# A minibinder for the molybdopterin synthase catalytic subunit

The target is the molybdopterin synthase catalytic subunit: MDADKNVRITEADFDIAGEHDALKARAVGAIVTFTGTVRGDDDDGTHVTALTLEHFPGMTEAEISSIIDTAKARWSLSAVTVIHRIGRLLPEDNIVFVGVAAAHREAAFAGASFIMDYLKTKAPFWKKAEDASGESWVAARASDDAAADRWDDAD

The starting binder is: SKHLTKRRKRYNLRISKKFLEILGGVETEEELKEVRKGVRNFLYEMKLNTDGKEAEIYKRIAEEISGYSKEEVGEVLEKYIKVKEAEQ

Backbone model:
């Protein structure tokens, strides 16, 4: 059991300050956190009214856990928390929290960036966006694949 | 036509294999319904990331998969894996 690895997929919102504080420990000198939120105004001028996320229970958590294991080994991270929401979310709602604790800042930044880049490309989530014209599934972005590729060859 | 990145191809194969493994352990209609829903979502994802005849096939299967038997869901996944591994 790895008590310093926390993976949750939930409909409920999360307490950013509480999750940040939970990463503190005597050997931790750096904490990096990322929070993703629903954008109401897309780059193309589209106004999103809701974003619905689905996952496959068990499978998605296992993929996230594997990503964390890789990051912890690569940068000797002290603790990692990943919380991802599912269900119907509205503009400005929290979607995802990634918190990384390490002895020094370089590892904490690298770990957090790696986890987010891999999360977007390896963990199965399916997103529907609603706008004035209706609902549509959200396609993967090529830029997400490029971001993940910067960390080495895919295995 | 649209072509998938190497990373996206690896993802599609990995997820397909995971669904096939899960399907092998399905014993109830309720479990099968959950797998059908997951595979349907995955097919729509694949449809969005390609075009032409391939996208039309994914869309058609996604629309029909709620009526598939366990064996038919397995055939969809197995065929996809076989074809895509042969392309590498």
């Amino acid at each position: 059991m790895d008590a310093d690895k926390n993976v949750r997929i939930t409909e409920a919102d999360f307490d950013i300050a509480g999750e940040h504080d939970a990463l503190k420990a005597r050997a931790v000198g750096a904490i990096v956190t990322f929070t993703g939120t629903v954008r109401g105004d897309d780059d193309d001028g589209t106004h999103v009214t809701a974003l619905t996320l689905e996952h496959f229970p068990g499978m998605t958590e296992a993929e996230i856990s594997s990503i964390i294991d890789t990051a912890k080994a690569r940068w000797s991270l002290s603790a990692v928390t990943v919380i991802h929401r599912i269900g119907r979310l509205l503009p400005e709602d929290n979607i995802v929290f990634v918190g990384v604790a390490a002895a020094h800042r370089e590892a904490a930044f690298a770990g957090a960036s790696f986890i987010m880049d891999y999360l977007k490309t390896k963990a199965p989530f399916w997103k529907k966006a609603e706008d004035a014209s209706g609902e549509s599934w959200v396609a993967a972005r090529a830029s997400d694949d490029a971001a993940a590729d910067r960390w080495d060859d895919a295995d | 036509s649209k072509h998938l990145t190497k990373r996206r191809k690896r993802y599609n194969l990995r997820i397909s294999k995971k669904f096939l493994e899960i399907l092998g352990g399905v014993e109830t209609e309720e479990e099968l319904k959950e797998v059908r829903k997951g595979v349907r979502n995955f097919l729509y994802e694949m449809k969005l990331n390609t075009d032409g005849k391939e996208a039309e096939i994914y869309k058609r299967i996604a629309e029909e998969i709620s009526g598939y038997s366990k064996e038919e869901v397995g055939e969809v996944l197995e065929k996809y894996i076989k074809v895509k591994e042969a392309e590498q």

Every structure and binding effect described here is a computational prediction rather than a measurement.

## Target W126 and the acidic patch around D149

The first step changes binder E to W at position 45, and predicted binding comes out far weaker than for the starting design, which remains the baseline. Binder E45 lies against target W126 and hydrogen-bonds to it. The variant cannot be placed reliably on the target, so the lost bond and added bulk are only possible causes.

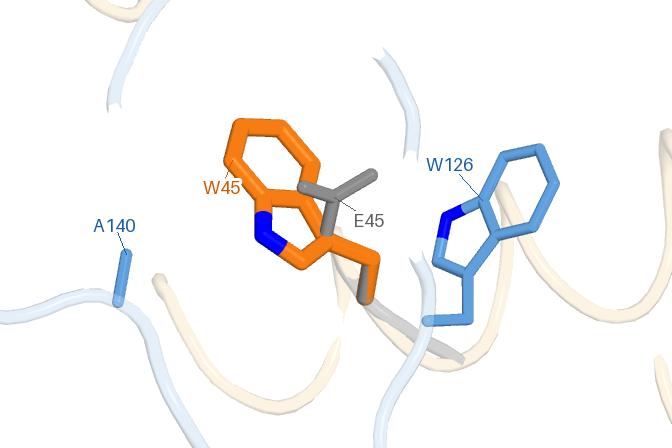
E to W at position 45, overlaid on the baseline pose, with the old side chain gray, the new one orange, and target W126 and A140 blue. The close-ups each come from a single predicted structure, whose polar contacts are dashed; the description keeps to bonds found in a majority of the models.

Carrying R to F at position 7 and N to V at position 41, the binder forms a weaker predicted interaction than the baseline. Binder F7 reaches target Y118 and K122 but gives up arginine's salt bridge to D149 and hydrogen bond to the A148 backbone. Binder V41 adds contact with target W137 but cannot hydrogen-bond to E54. Either trade of polar bonding for packing may be responsible, even though binder R10 takes over the bridge to D149.

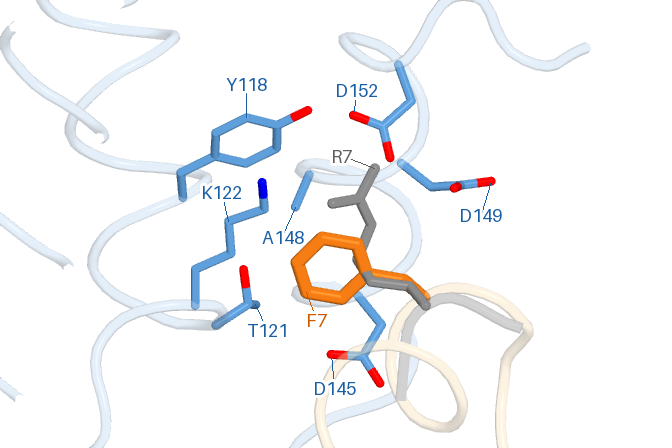
R to F at position 7, among target Y118, T121, K122, D145, A148 and D149.

## The target helices bearing M59 and D149

Once K to L at position 18 is made, the binder is expected to grip the target more tightly, and this variant becomes the baseline. Both side chains rest on target M59 and E63, but only lysine forms a salt bridge with E63. Leucine's branched hydrocarbon probably suits M59 well enough to outweigh that ion pair.

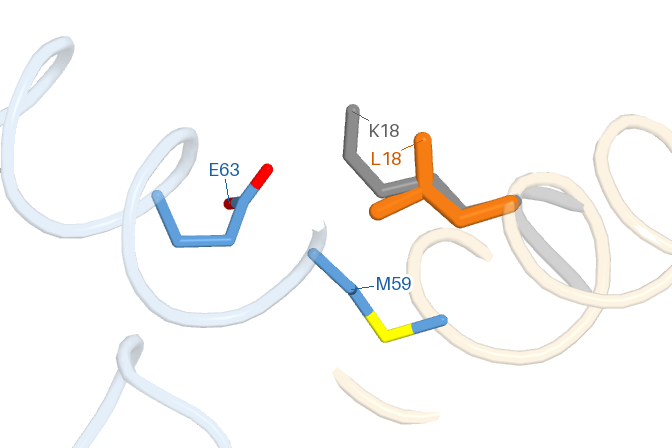
K to L at position 18, beside target M59 and E63.

For R to E at position 7 together with K to D at position 37, the predicted verdict is strongly unfavorable. Binder R7 bridges to target D149 and D152 in the baseline; E7 pairs with target K122 but brings negative charge close to both aspartates. Binder K37 only grazes target E54, and D37 makes no lasting contact. Repulsion at position 7 is the likelier cause, although this step does not separate the substitutions.

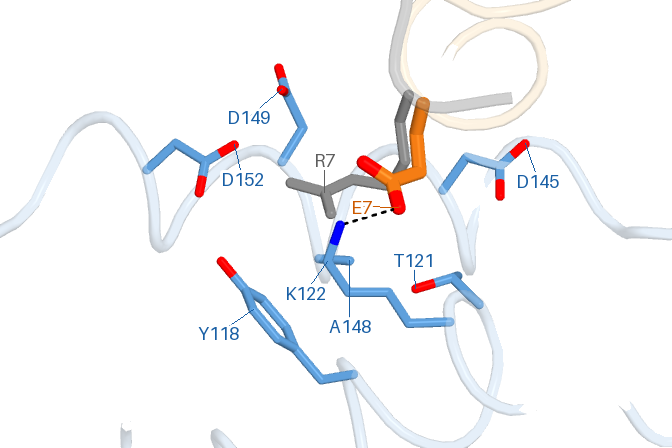
R to E at position 7, near target K122, D145, D149 and D152.

The next step combines L to K at position 18 with K to I at position 47, and its computed effect on binding is unfavorable. Binder K18 recovers the salt bridge to target E63, while neither residue at position 47 steadily engages the target. This agrees with the earlier preference for leucine, though I47 may contribute.

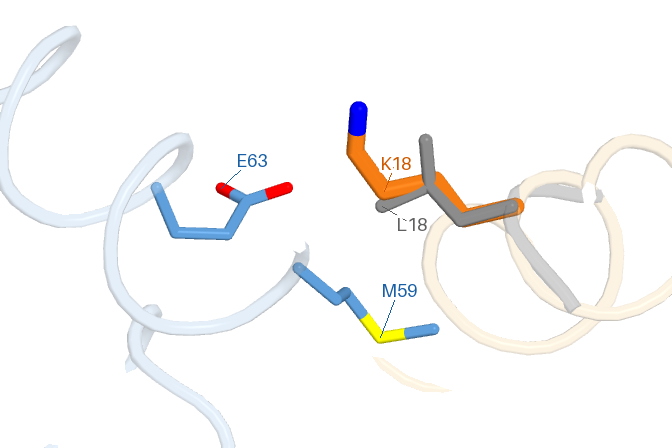
L to K at position 18, beside target M59 and E63.

## Around target W126, F56 and M59

The computation for E to L at position 45 gives much weaker binding. Leucine still lies against target W126 but cannot accept a hydrogen bond from its indole NH. Since tryptophan also fares badly here, glutamate's polar bond appears to matter more than contact alone.

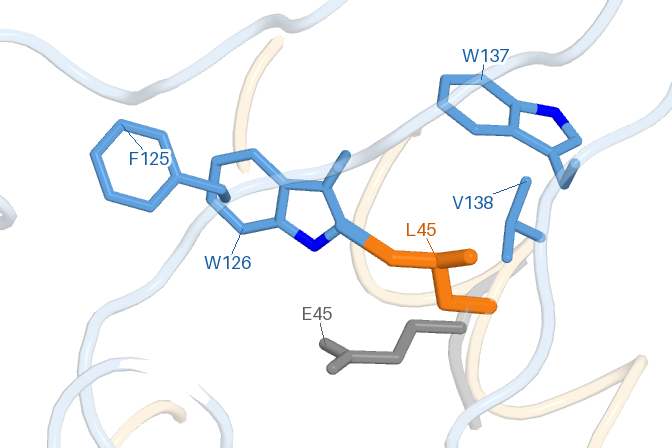
E to L at position 45, with target F125, W126, W137 and V138.

With T to S at position 5 and L to A at position 18, modelled binding comes out weaker than for the baseline. Binder T5 packs against and hydrogen-bonds to target D145, which S5 scarcely reaches. Binder A18 keeps contact with target M59 but loses E63, and binder R10 loses a salt bridge to target D152. Both substitutions trim the interface, and either could carry the cost.

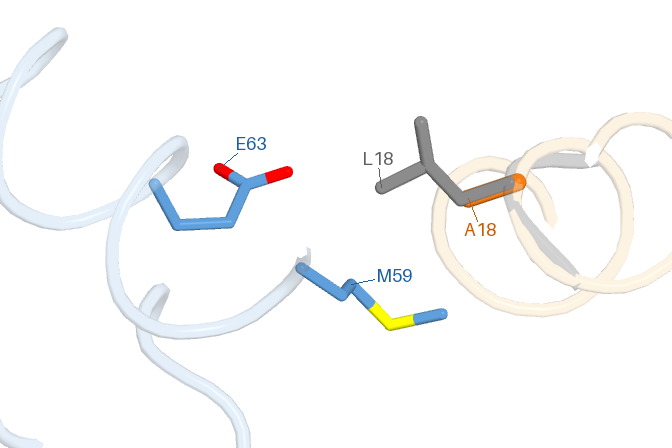
L to A at position 18, beside target M59 and E63.

Carrying E to R at position 34 and F to H at position 42, the binder forms a stronger predicted interaction, and both substitutions join the baseline. Position 34 only brushes target F56 before and after, while H42 touches target W126 less than F42 does. These contacts do not explain the gain, and neither substitution can be credited alone.

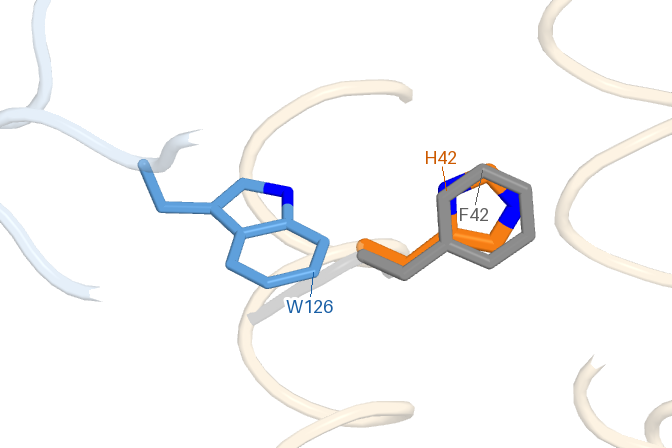
F to H at position 42, next to target W126.

Once F to D at position 19 and N to T at position 41 are made, the binder is expected to hold the target far more loosely. In the baseline, binder F19 nestles among target F56, M59 and W126, and binder N41 hydrogen-bonds to target E54. The variant yields no dependable bound structure. A carboxylate in that hydrophobic cluster is plausibly costly, but T41 may share the blame.

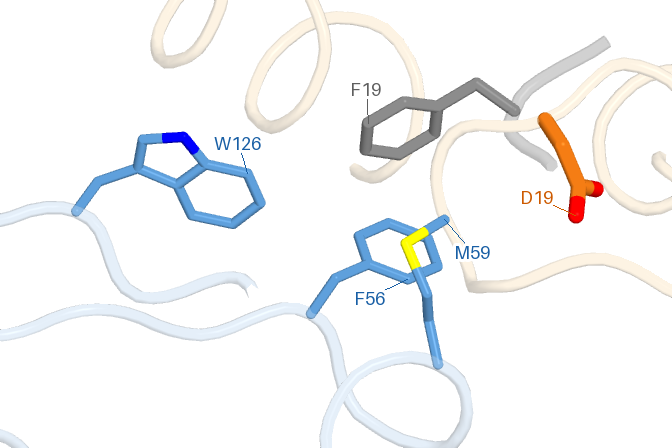
F to D at position 19, overlaid on the baseline pose, with target F56, M59 and W126.

For F to M at position 19 alone, the predicted verdict is unfavorable. Methionine still meets target F56 and W126 but no longer M59. Hydrophobicity alone thus seems insufficient, with the broad ring better able to span all three.

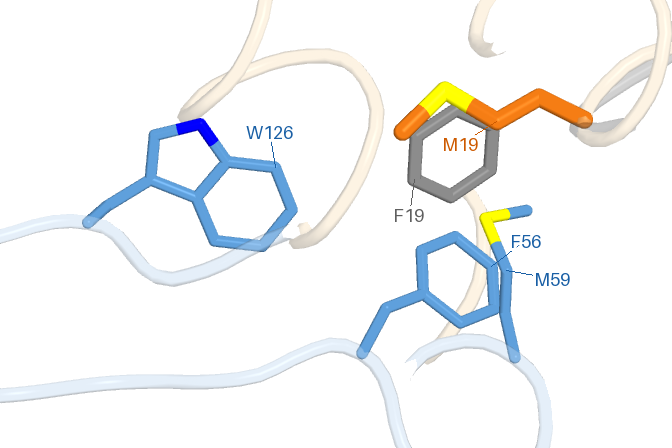
F to M at position 19, among target F56, M59 and W126.

Changing L to M at position 18 has an unfavorable computed effect. In the current baseline, binder L18 rests only on target M59, whereas M18 also reaches E63. Binder R10 meanwhile loses its bridge to target D152. The extra reach brings no net benefit, perhaps because methionine is more flexible and costlier to hold in place.

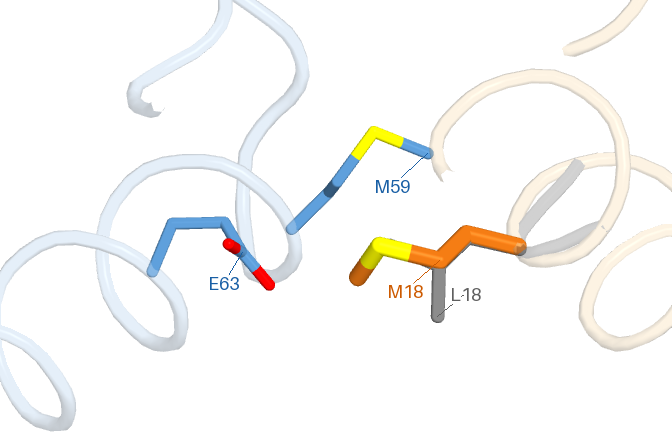
L to M at position 18, beside target M59 and E63.

## The target's W137 strand and P124 loop

The computation for L to V at position 48 gives tighter binding, and V48 enters the baseline. Both residues sit on target W137 and A139. Binder N49 now packs against target A140, while binder R7 loses its hydrogen bond to the target A148 backbone. The smaller valine may let this end of the binder's second helix settle closer.

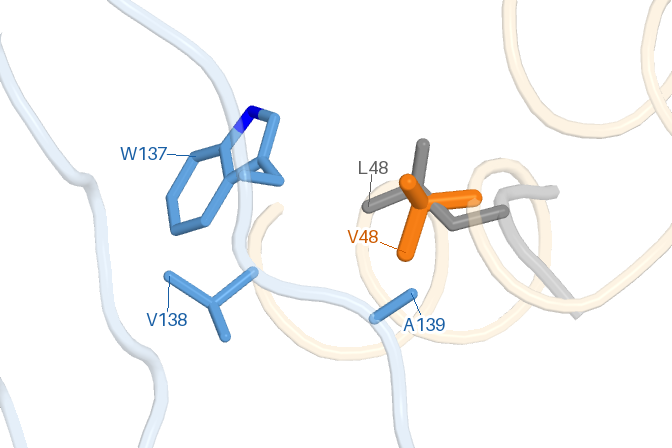
L to V at position 48, with target W137, V138 and A139.

With I to N at position 15, predicted binding comes out far weaker than for the baseline. Isoleucine spans target M59 and P124, but asparagine retains only M59. The loss probably reflects both the missing proline contact and a polar amide placed in nonpolar surroundings.

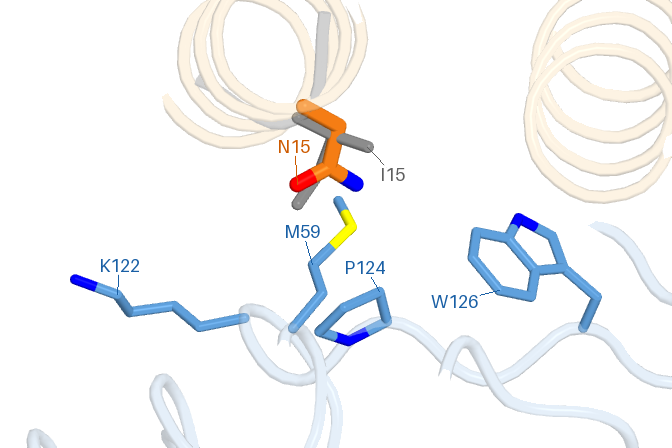
I to N at position 15, with target M59, K122, P124 and W126.

Carrying Y to R at position 11 and R to H at position 14, the binder forms a weaker modelled interaction. Binder Y11 lies across target K122 and P124, whereas R11 hydrogen-bonds to the backbone of target T121 and A123. At position 14, a salt bridge to target E63 becomes a hydrogen bond. Binder I15 also loses contact with target M59, and binder K37 its bridge to target E54, so the cost may be spread across several sites.

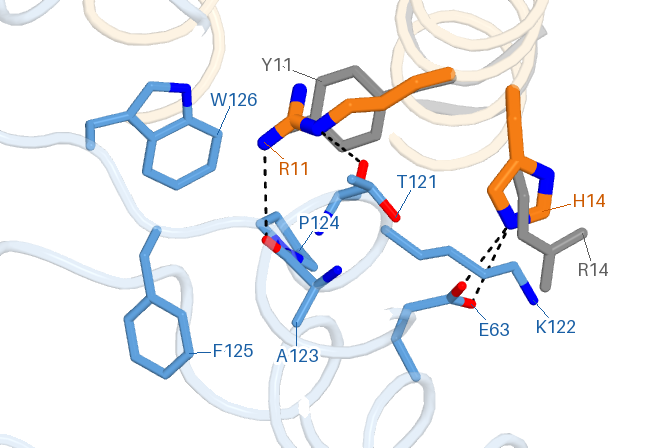
Y to R at position 11 and R to H at position 14, near target E63, T121, K122, A123 and P124.

Once V to W at position 48 is made, the binder is expected to grip more loosely. Tryptophan keeps the contacts with target W137 and A139 and even adds a hydrogen bond to the W137 backbone. Valine outranks both leucine and tryptophan, which suggests that compactness matters more here.

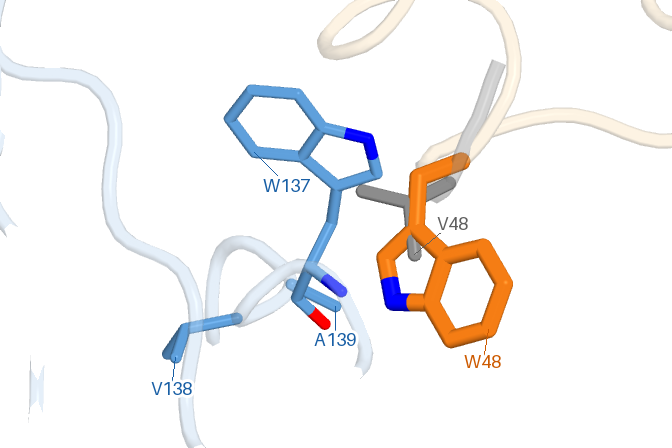
V to W at position 48, with target W137, V138 and A139.

## The interface as a whole

The best design carries K to L at position 18, E to R at position 34, F to H at position 42 and L to V at position 48, and is predicted to bind far better than the start.

Its sequence is: SKHLTKRRKRYNLRISKLFLEILGGVETEEELKRVRKGVRNHLYEMKVNTDGKEAEIYKRIAEEISGYSKEEVGEVLEKYIKVKEAEQ

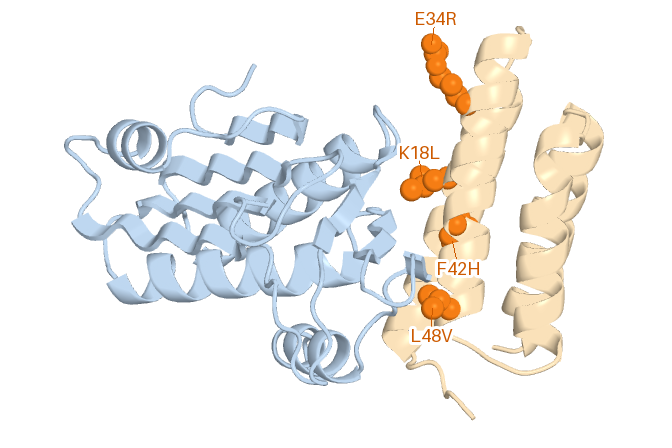
The final complex, with the target pale blue, the binder pale orange, and side chains that differ from the start as orange spheres.

The predictions favor a hydrophobic center on the binder's first helix: I15 between target M59 and P124, L18 on M59, and aromatic F19 across F56, M59 and W126. On the second helix they favor a hydrogen-bond acceptor, E45, facing target W126, and compact V48 against target W137 and A139.

Paired substitutions give less certain support to binder R7 beside target D149 and D152, and to binder T5, Y11, R14 and N41. Binder R34 and H42 are favored as a pair. The predictions argue against polar residues in the hydrophobic center, methionine at position 18 or 19, hydrophobic replacements for E45, bulk at position 48 and, probably, negative charge at position 7.